Scientist: The target is molybdenum cofactor guanylyltransferase from Ekhidna: MVLMGGQSSRMGTDKSALNYHGKPQVEYLFDLLRSKLPKSFVSVRKGQSVGFTDHVIEDSLDTKGPINGIISAMRAHPDKSWLVLAVDLPFVTEQTIDHLIKNRDQTALGTSLATQETGLPEPLIAIWEAHARPVLEEFHIEHDMRCPRKFMMNHEVHLAHPQDDQELYNANNPDEYEFAKSLIQ

The starting minibinder is: MEYLADLDYDRLVEEARRLYRRYPREKSFFFEFDGRDIILDYFNGGWFIMLDDDDDPRALEVDLEQ

The predicted pose of the binder on its target:
């Protein structure tokens, strides 16, 4: 599942318009996932659509942040596990996704790539297991926590390191966007 | 421009150090700063600041020992 992301003034443009690889980043990542997985979806806000697929998961909570998209997907398909990608991952490749899938631990709550530098999990380049849903819903609903990184730091999640920490680079502002574009294009 | 860099970083770190000194046994803090929800957590021998309410949260390592 590709997370469309929220509206952010930090980027200066809608995240859906980001383009690193000759097409919208959301479509690029969706096509990567579709090549590897039997079904792929885009996580969207209520009433939002994308032009390249009708496979969408709408946010079902009033919560800000990516936890809404993750819980909404788990609720819509309670027997499915989810490979989750944020849209602002310009350096994610097919090999990144293959490495994540290869290192999947189905007995854990999820499998996340983690930077070699800090060991911090990247929850938005990760597999979230179906059986994690009750634990994630307790974390959010009963404990009023929203950060999926905090969830993975506190729970039984399997961590794997990328070949290069650059694969986990987030581009969150116009300068970082232009930097990433200069390296890819 | 980095999202956490849009906050007053020096003031944010000062608040984090104040909490750390006041509650030296705590390994996790949740607090509001300039209208944002902040997580300050100990992990793998370091302290990290995160935004709880960001669509794409980052973690920044901070030095609390001053």
């Amino acid at each position: 599942m590709v997370l469309m992301g929220g509206q952010s003034s930090r980027m200066g443009t809608d995240k859906s318009a980001l383009n690193y690889h000759g097409k919208p980043q959301v479509e690029y990542l969706f096509d990567l996932l579709r090549s590897k997985l039997p079904k792929s979806f885009v996580s969207v806000r209520k009433g939002q659509s994308v032009g390249f697929t009708d496979h969408v998961i709408e946010d079902s909570l009033d919560t800000k942040g990516p936890i809404n998209g993750i819980i909404s997907a788990m609720r819509a398909h309670p027997d499915k596990s989810w490979l989750v990608l944020a849209v602002d991952l310009p350096f994610v490749t097919e090999q990144t996704i293959d490495h994540l899938i290869k290192n999947r631990d189905q007995t854990a709550l999820g499998t996340s790539l983690a930077t070699q530098e800090t060991g911090l999990p990247e929850p938005l380049i990760a597999i979230w297991e179906a059986h994690a849903r009750p634990v994630l819903e307790e974390f959010h609903i009963e404990h009023d926590m929203r950060c999926p990184r905090k969830f993975m730091m506190n729970h039984e999640v399997h961590l794997a390191h990328p070949q290069d920490d650059q694969e986990l680079y987030n581009a969150n502002n116009p300068d970082e966007y232009e930097f990433a574009k200069s390296l890819i294009q | 421009m980095e999202y956490l860099a849009d906050l007053d970083y020096d003031r944010l770190v000062e608040e984090a150090r104040r909490l750390y000194r006041r509650y030296p046994r705590e390994k996790s803090f949740f607090f509001e700063f300039d209208g944002r929800d902040i997580i300050l957590d100990y992990f793998n021998g370091g302290w990290f600041i995160m935004l709880d309410d960001d669509d794409d949260p980052r973690a920044l390592e901070v030095d609390l020992e001053q």

Nothing here is measured; all structures and effects on binding are computed predictions.

Is the replacement M50E favourable for binding?

Colleague: No, it is predicted to be unfavourable. Met50, on the binder's third strand, rests against target Arg149 and Met153, and the mutant has no reliable placement. A charged group probably suits that packing role poorly. The starting design remains the parent, our best so far.

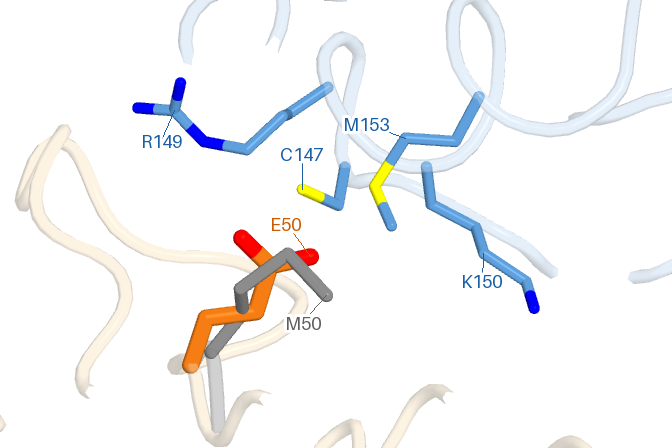
M50E overlaid on the parent's pose near target Arg149 and Met153, with the old side chain gray, the new one orange and target residues blue. Throughout, dashed lines are the polar contacts of just the one model drawn; the text counts only contacts that most of the models share.

Scientist: Does M1N gain or lose affinity compared with the parent?

Colleague: It loses predicted affinity. The binder's terminal Met1 hydrogen-bonds through its backbone to target Asn173, and the mutant's pose is uncertain. Asparagine could offer the same backbone bond, so that contact doesn't explain the loss.

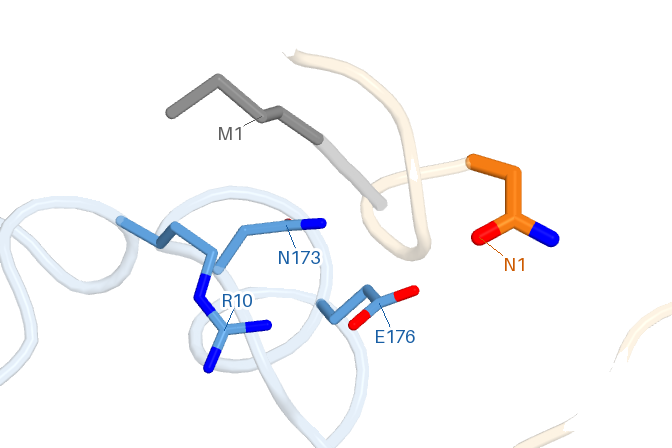
M1N overlaid on the parent's pose near target Arg10, Asn173 and Glu176.

Scientist: Should we expect improvement from Y3E, D55L and D56N together?

Colleague: No, expect a decline. In the parent's loops, Tyr3 lies against target Arg10, Asp55 hydrogen-bonds to target Gly65's backbone, and Asp56 sits near the target's similarly charged Asp88. Lost contacts may outweigh any relief of repulsion, but the mutant has no dependable pose to show this.

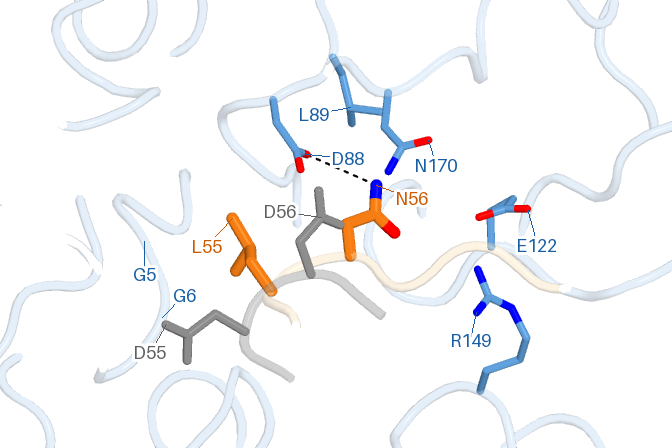
D56N and D55L with target Asp88, Arg149 and Asn170.

Scientist: True or false: the mutant with F43L, F48V and D52E binds less tightly than the parent.

Colleague: True, as modelled. The binder's strand residues Phe43 and Phe48 cover a target patch around Leu120, while its loop residue Asp52 forms a salt bridge with target Arg146. The mutant cannot be placed reliably. Smaller side chains may cover the patch poorly, though the longer acid could also contribute.

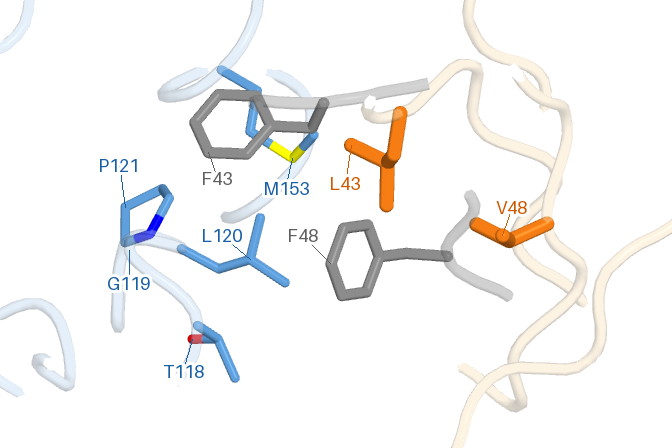
F43L and F48V with target Thr118, Leu120, Pro121 and Met153.

Scientist: Is P57N a favourable change?

Colleague: Yes, the predicted gain is large. The binder's loop residue Pro57 offers just a backbone hydrogen bond to target Arg149. Asparagine keeps it, adds side-chain bonds to target Asp88 and Arg149 and a backbone bond to Asn170, and nestles against Asp88 and Leu124. An amide both donates and accepts hydrogen bonds, which probably suits a site between opposite charges. Binder Asp56 also escapes its proximity to target Asp88. This mutant becomes the parent.

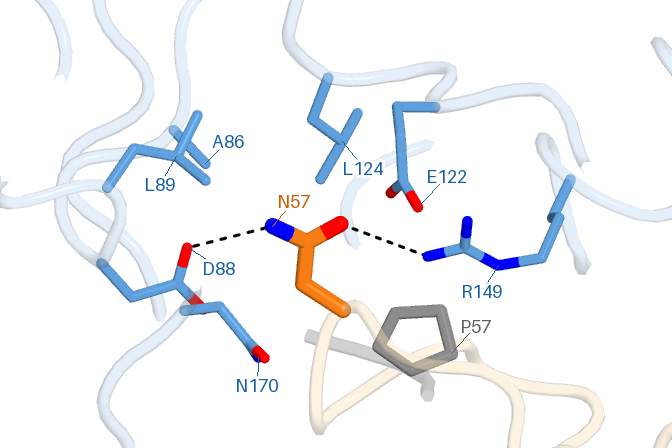
P57N with target Asp88, Leu124, Arg149 and Asn170.

Scientist: Does combining Y3K, R25D and L51T gain or lose affinity?

Colleague: It loses affinity in the prediction. Binder Tyr3 contacts target Arg10 and hydrogen-bonds to target Asn173 and Glu176, whereas lysine only grazes Arg10. Binder positions 25, in a loop, and 51, on the third strand, have little or no contact either way. That suggests the lost tyrosine matters, without isolating it.

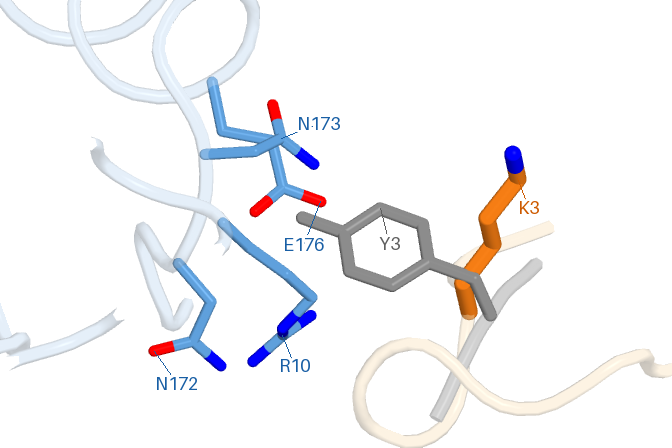
Y3K with target Arg10, Asn173 and Glu176.

Scientist: Would D37Y, I39H and D56Y improve the binder?

Colleague: No, expect no meaningful change. On the binder's second strand, Tyr37 gives up a salt bridge to target Arg146, while His39 keeps contact with target Cys147 and Lys150 and adds Met145. In the binder's loop, Tyr56 trades links to target Arg10, Asn170 and Asn172 for contacts with target Gly5, Gly6, Lys15 and Asp88. Gains and losses may cancel, and the parent stays.

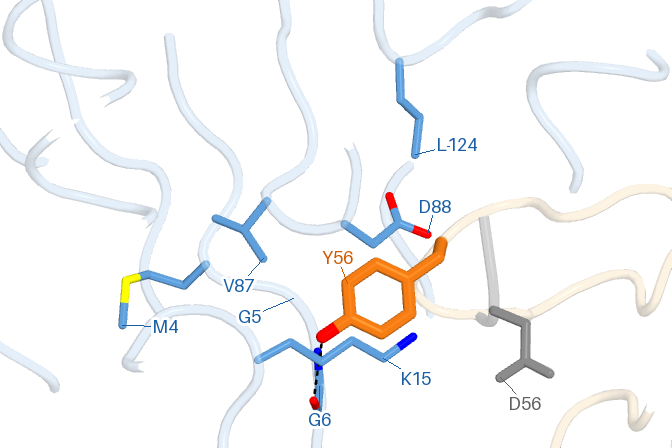
D56Y, with the parent overlaid on the new pose, near target Gly5, Gly6, Lys15 and Asp88.

Scientist: True or false: S28W weakens binding.

Colleague: True, predicted binding is far weaker. Ser28, on the binder's first strand, hydrogen-bonds to target Lys150, while tryptophan merely leans on it. Binder Asp54 also loses contact with target Cys147 and Pro148. A small polar group seems to fit here better than a bulky ring.

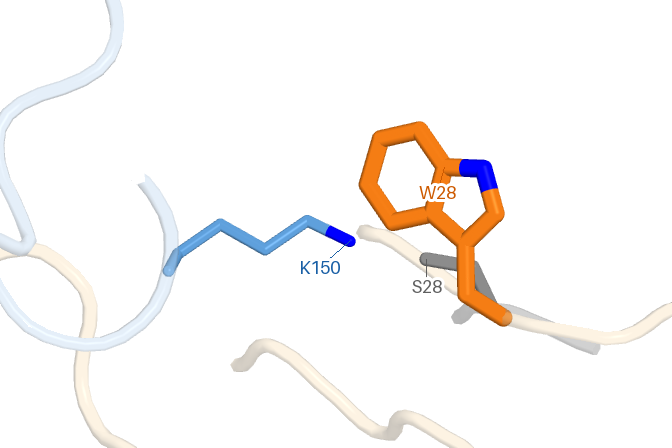
S28W with target Lys150.

Scientist: Would you call R58H favourable?

Colleague: No, it is computed to be unfavourable. The binder's loop residue Arg58 hydrogen-bonds to target Asn170 and forms a salt bridge with target Glu176. Histidine only brushes target Arg149, probably lacking the reach and charge to hold those partners.

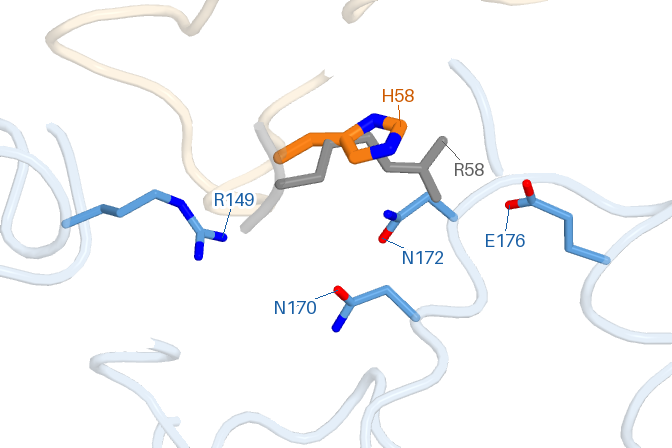
R58H with target Arg149, Asn170 and Glu176.

Scientist: Does affinity rise or fall with D37Q, F43Y and D54L?

Colleague: Predicted affinity falls sharply. In the parent, Asp37 pairs with target Arg146, Phe43 sits against target Leu120, Pro121 and Met153, and loop residue Asp54 meets target Pro66, Cys147 and Pro148. No trustworthy pose emerges for the mutant. Removing the salt bridge or bringing a hydroxyl into a nonpolar patch could hurt, but the effects can't be separated.

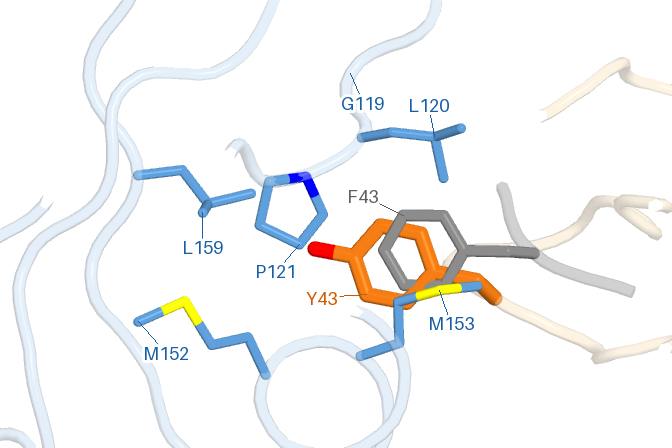
F43Y with target Leu120, Pro121 and Met153.

Scientist: If we introduce D53M, should the binder improve?

Colleague: No, expect a steep decline. The binder's loop residue Asp53 forms a salt bridge with target Lys64, and the mutant's placement is uncertain. Methionine cannot pair with a positive charge, so the acid probably helps secure this loop.

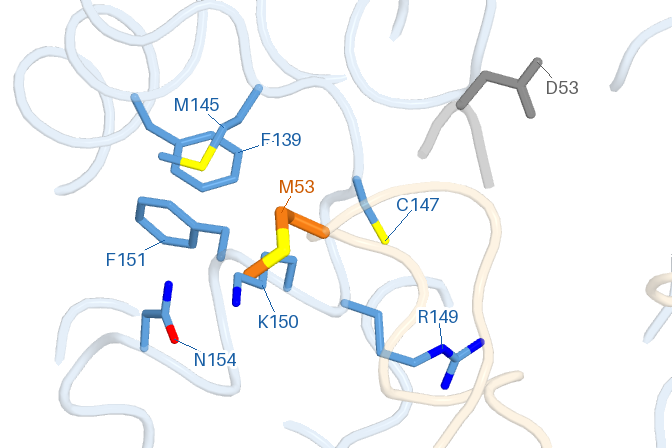
D53M overlaid on the parent's pose, with target Met145, Cys147, Arg149 and Lys150.

Scientist: True or false: M50F, N57D and R58E together loosen binding.

Colleague: True, and by a large predicted margin. The parent's Met50 lies against target Cys147, Arg149 and Met153, its Asn57 bonds to target Asp88, and its Arg58 pairs with target Glu176. The new acids could repel those target acids, and phenylalanine might crowd its site. Without a credible mutant pose, both ideas remain inferences.

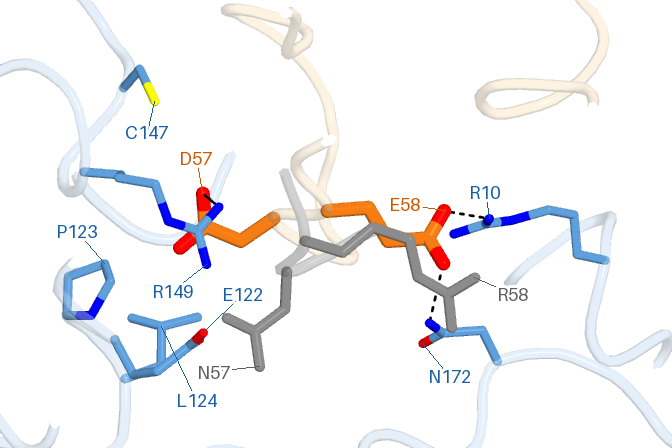
N57D and R58E with target Arg10, Glu122, Arg149 and Asn172.

Scientist: Is the combination of A5G, N44R and D52Q favourable?

Colleague: Yes, it is predicted to be favourable. All lie in binder loops. Gly5 makes a backbone hydrogen bond to target Arg10, which alanine hardly reaches, and binder position 44 stays peripheral. Gln52 gives up aspartate's salt bridge to target Arg146, but hydrogen-bonds to the target backbone at Arg146 and Cys147 and adds contact with Met145. No replacement earns the credit alone, and all three join P57N in the new parent.

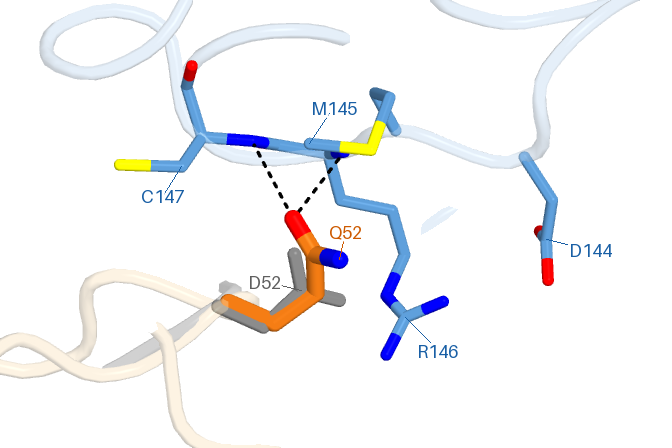
D52Q with target Met145, Arg146 and Cys147.

Scientist: Does the mutant with Y3K, E14A and F48Y gain or lose affinity?

Colleague: It loses modelled affinity. Binder Tyr3's contacts with target Arg10, Asn172 and Glu176 dwindle to a glancing touch on Arg10. The binder's helical position 14 has no lasting contact either way, and its Tyr48 retains the packing against target Thr118 and Leu120. Losing Tyr3 is again the likeliest cause.

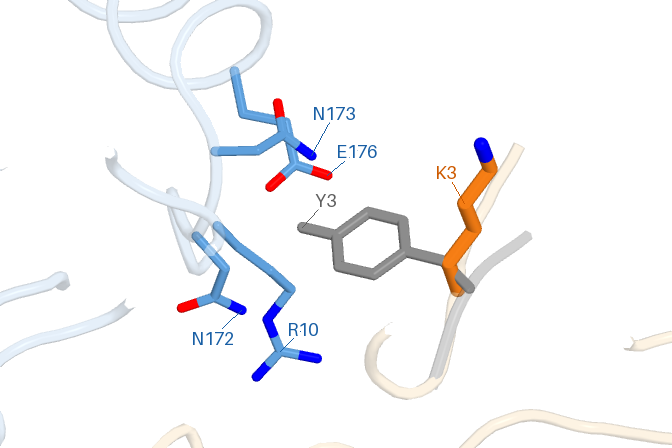
Y3K with target Arg10, Asn172 and Glu176.

Scientist: Should we expect improvement from F48Y alone?

Colleague: No, expect essentially no change. Either ring covers target Thr118 and Leu120, so the hydroxyl appears tolerated. This points to the other replacements for the previous mutant's decline. The parent keeps Phe48.

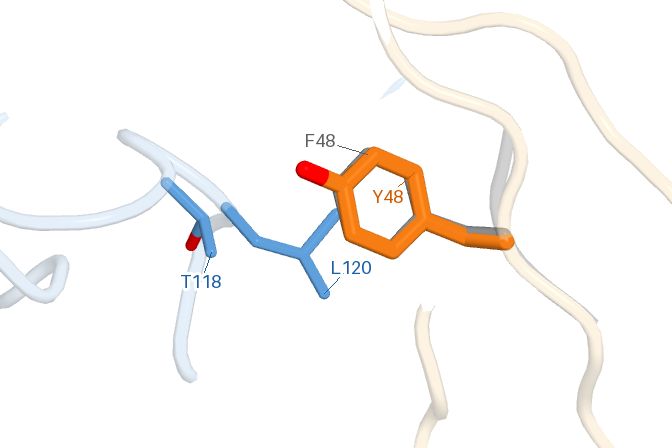
F48Y with target Thr118 and Leu120.

Scientist: True or false: the F48W mutant binds less tightly than the parent.

Colleague: True, far less tightly in the prediction. Tryptophan still meets target Thr118 and Leu120, but binder Asn57 loses a hydrogen bond to target Arg149, and binder Asp56 loses one to target Asn170. Since tyrosine is tolerated, the larger double ring may be shifting the binder and straining contacts elsewhere.

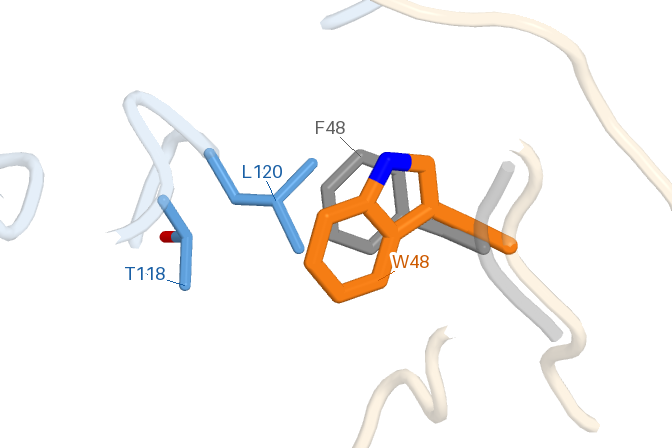
F48W with target Thr118 and Leu120.

Scientist: Are F48Y, L51N and E61P favourable together?

Colleague: No, the prediction is unfavourable. Binder Tyr48 holds target Leu120 but loses Thr118, while binder Asn51 and loop residue Pro61 lose marginal contacts with target Cys147 and Thr118, respectively. Binder Tyr3 also parts from target Glu176. As F48Y alone is neutral, the other replacements may disturb the binder's shape.

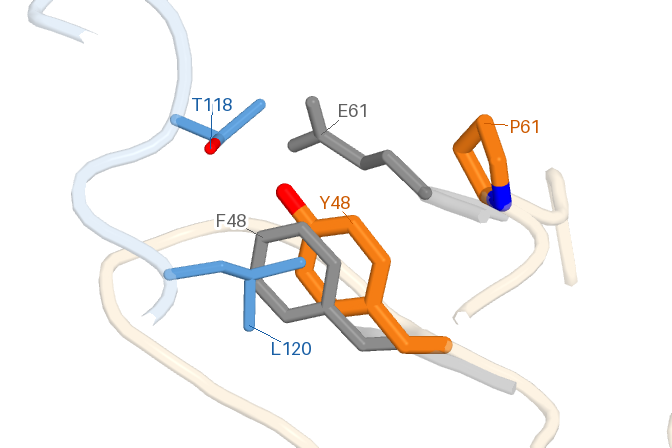
F48Y and E61P with target Thr118 and Leu120.

Scientist: Is affinity gained or lost with D41Q, L51A and A59V?

Colleague: A large loss is predicted. On the binder's second strand, Gln41 reduces a salt bridge with target Lys150 to a hydrogen bond. Binder Ala51 loses a faint contact with target Cys147, and loop residue Val59 touches target Leu120 as well as Arg149. The lost charge pair is a plausible cause, though it isn't isolated. The parent stays.

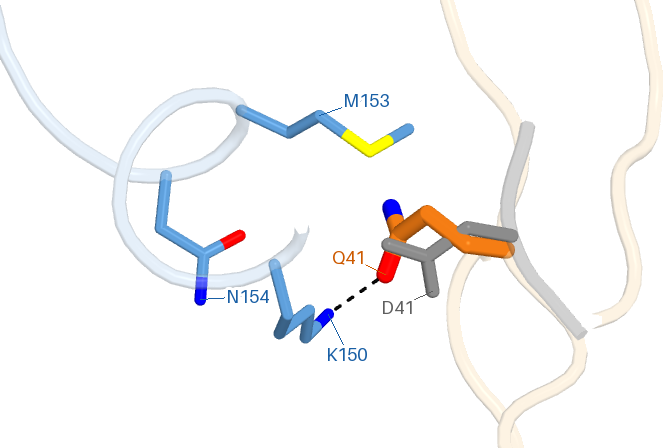
D41Q with target Lys150, Met153 and Asn154.

Scientist: Which design is best overall?

Colleague: The one carrying A5G, N44R, D52Q and P57N, predicted to bind far better than the start, with a confidently modelled interface: MEYLGDLDYDRLVEEARRLYRRYPREKSFFFEFDGRDIILDYFRGGWFIMLQDDDDNRALEVDLEQ

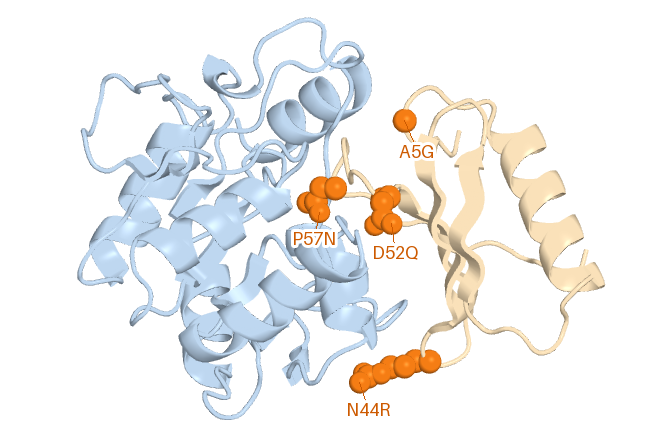
The final complex, with the target pale blue, the binder pale orange and side chains that differ from the start as orange spheres.

Scientist: What does this target want from a binder?

Colleague: The predictions most clearly favour asparagine at binder position 57, bridging target Asp88 and Arg149. Nearby, they favour binder Arg58 facing target Glu176, and an acid at binder position 53, which pairs with target Arg146 in the final design. Binder Gln52 and Gly5 add hydrogen bonds, though their support comes only from a combined change.

Along the binder's strands, they favour Met50 and Phe43 against the target surface around Met153, and phenylalanine or tyrosine at 48 over target Thr118 and Leu120. Target Lys150 appears best served by the binder's small, polar Ser28 and probably its acidic Asp41. Binder Tyr3 also seems worth keeping against target Arg10 and Glu176.

In the binder, the predictions disfavour tryptophan at 28 or 48, glutamate at 50, methionine at 53, histidine at 58 and asparagine at 1. With less certainty, they also argue against a charged residue at 3 and acids at 57 and 58.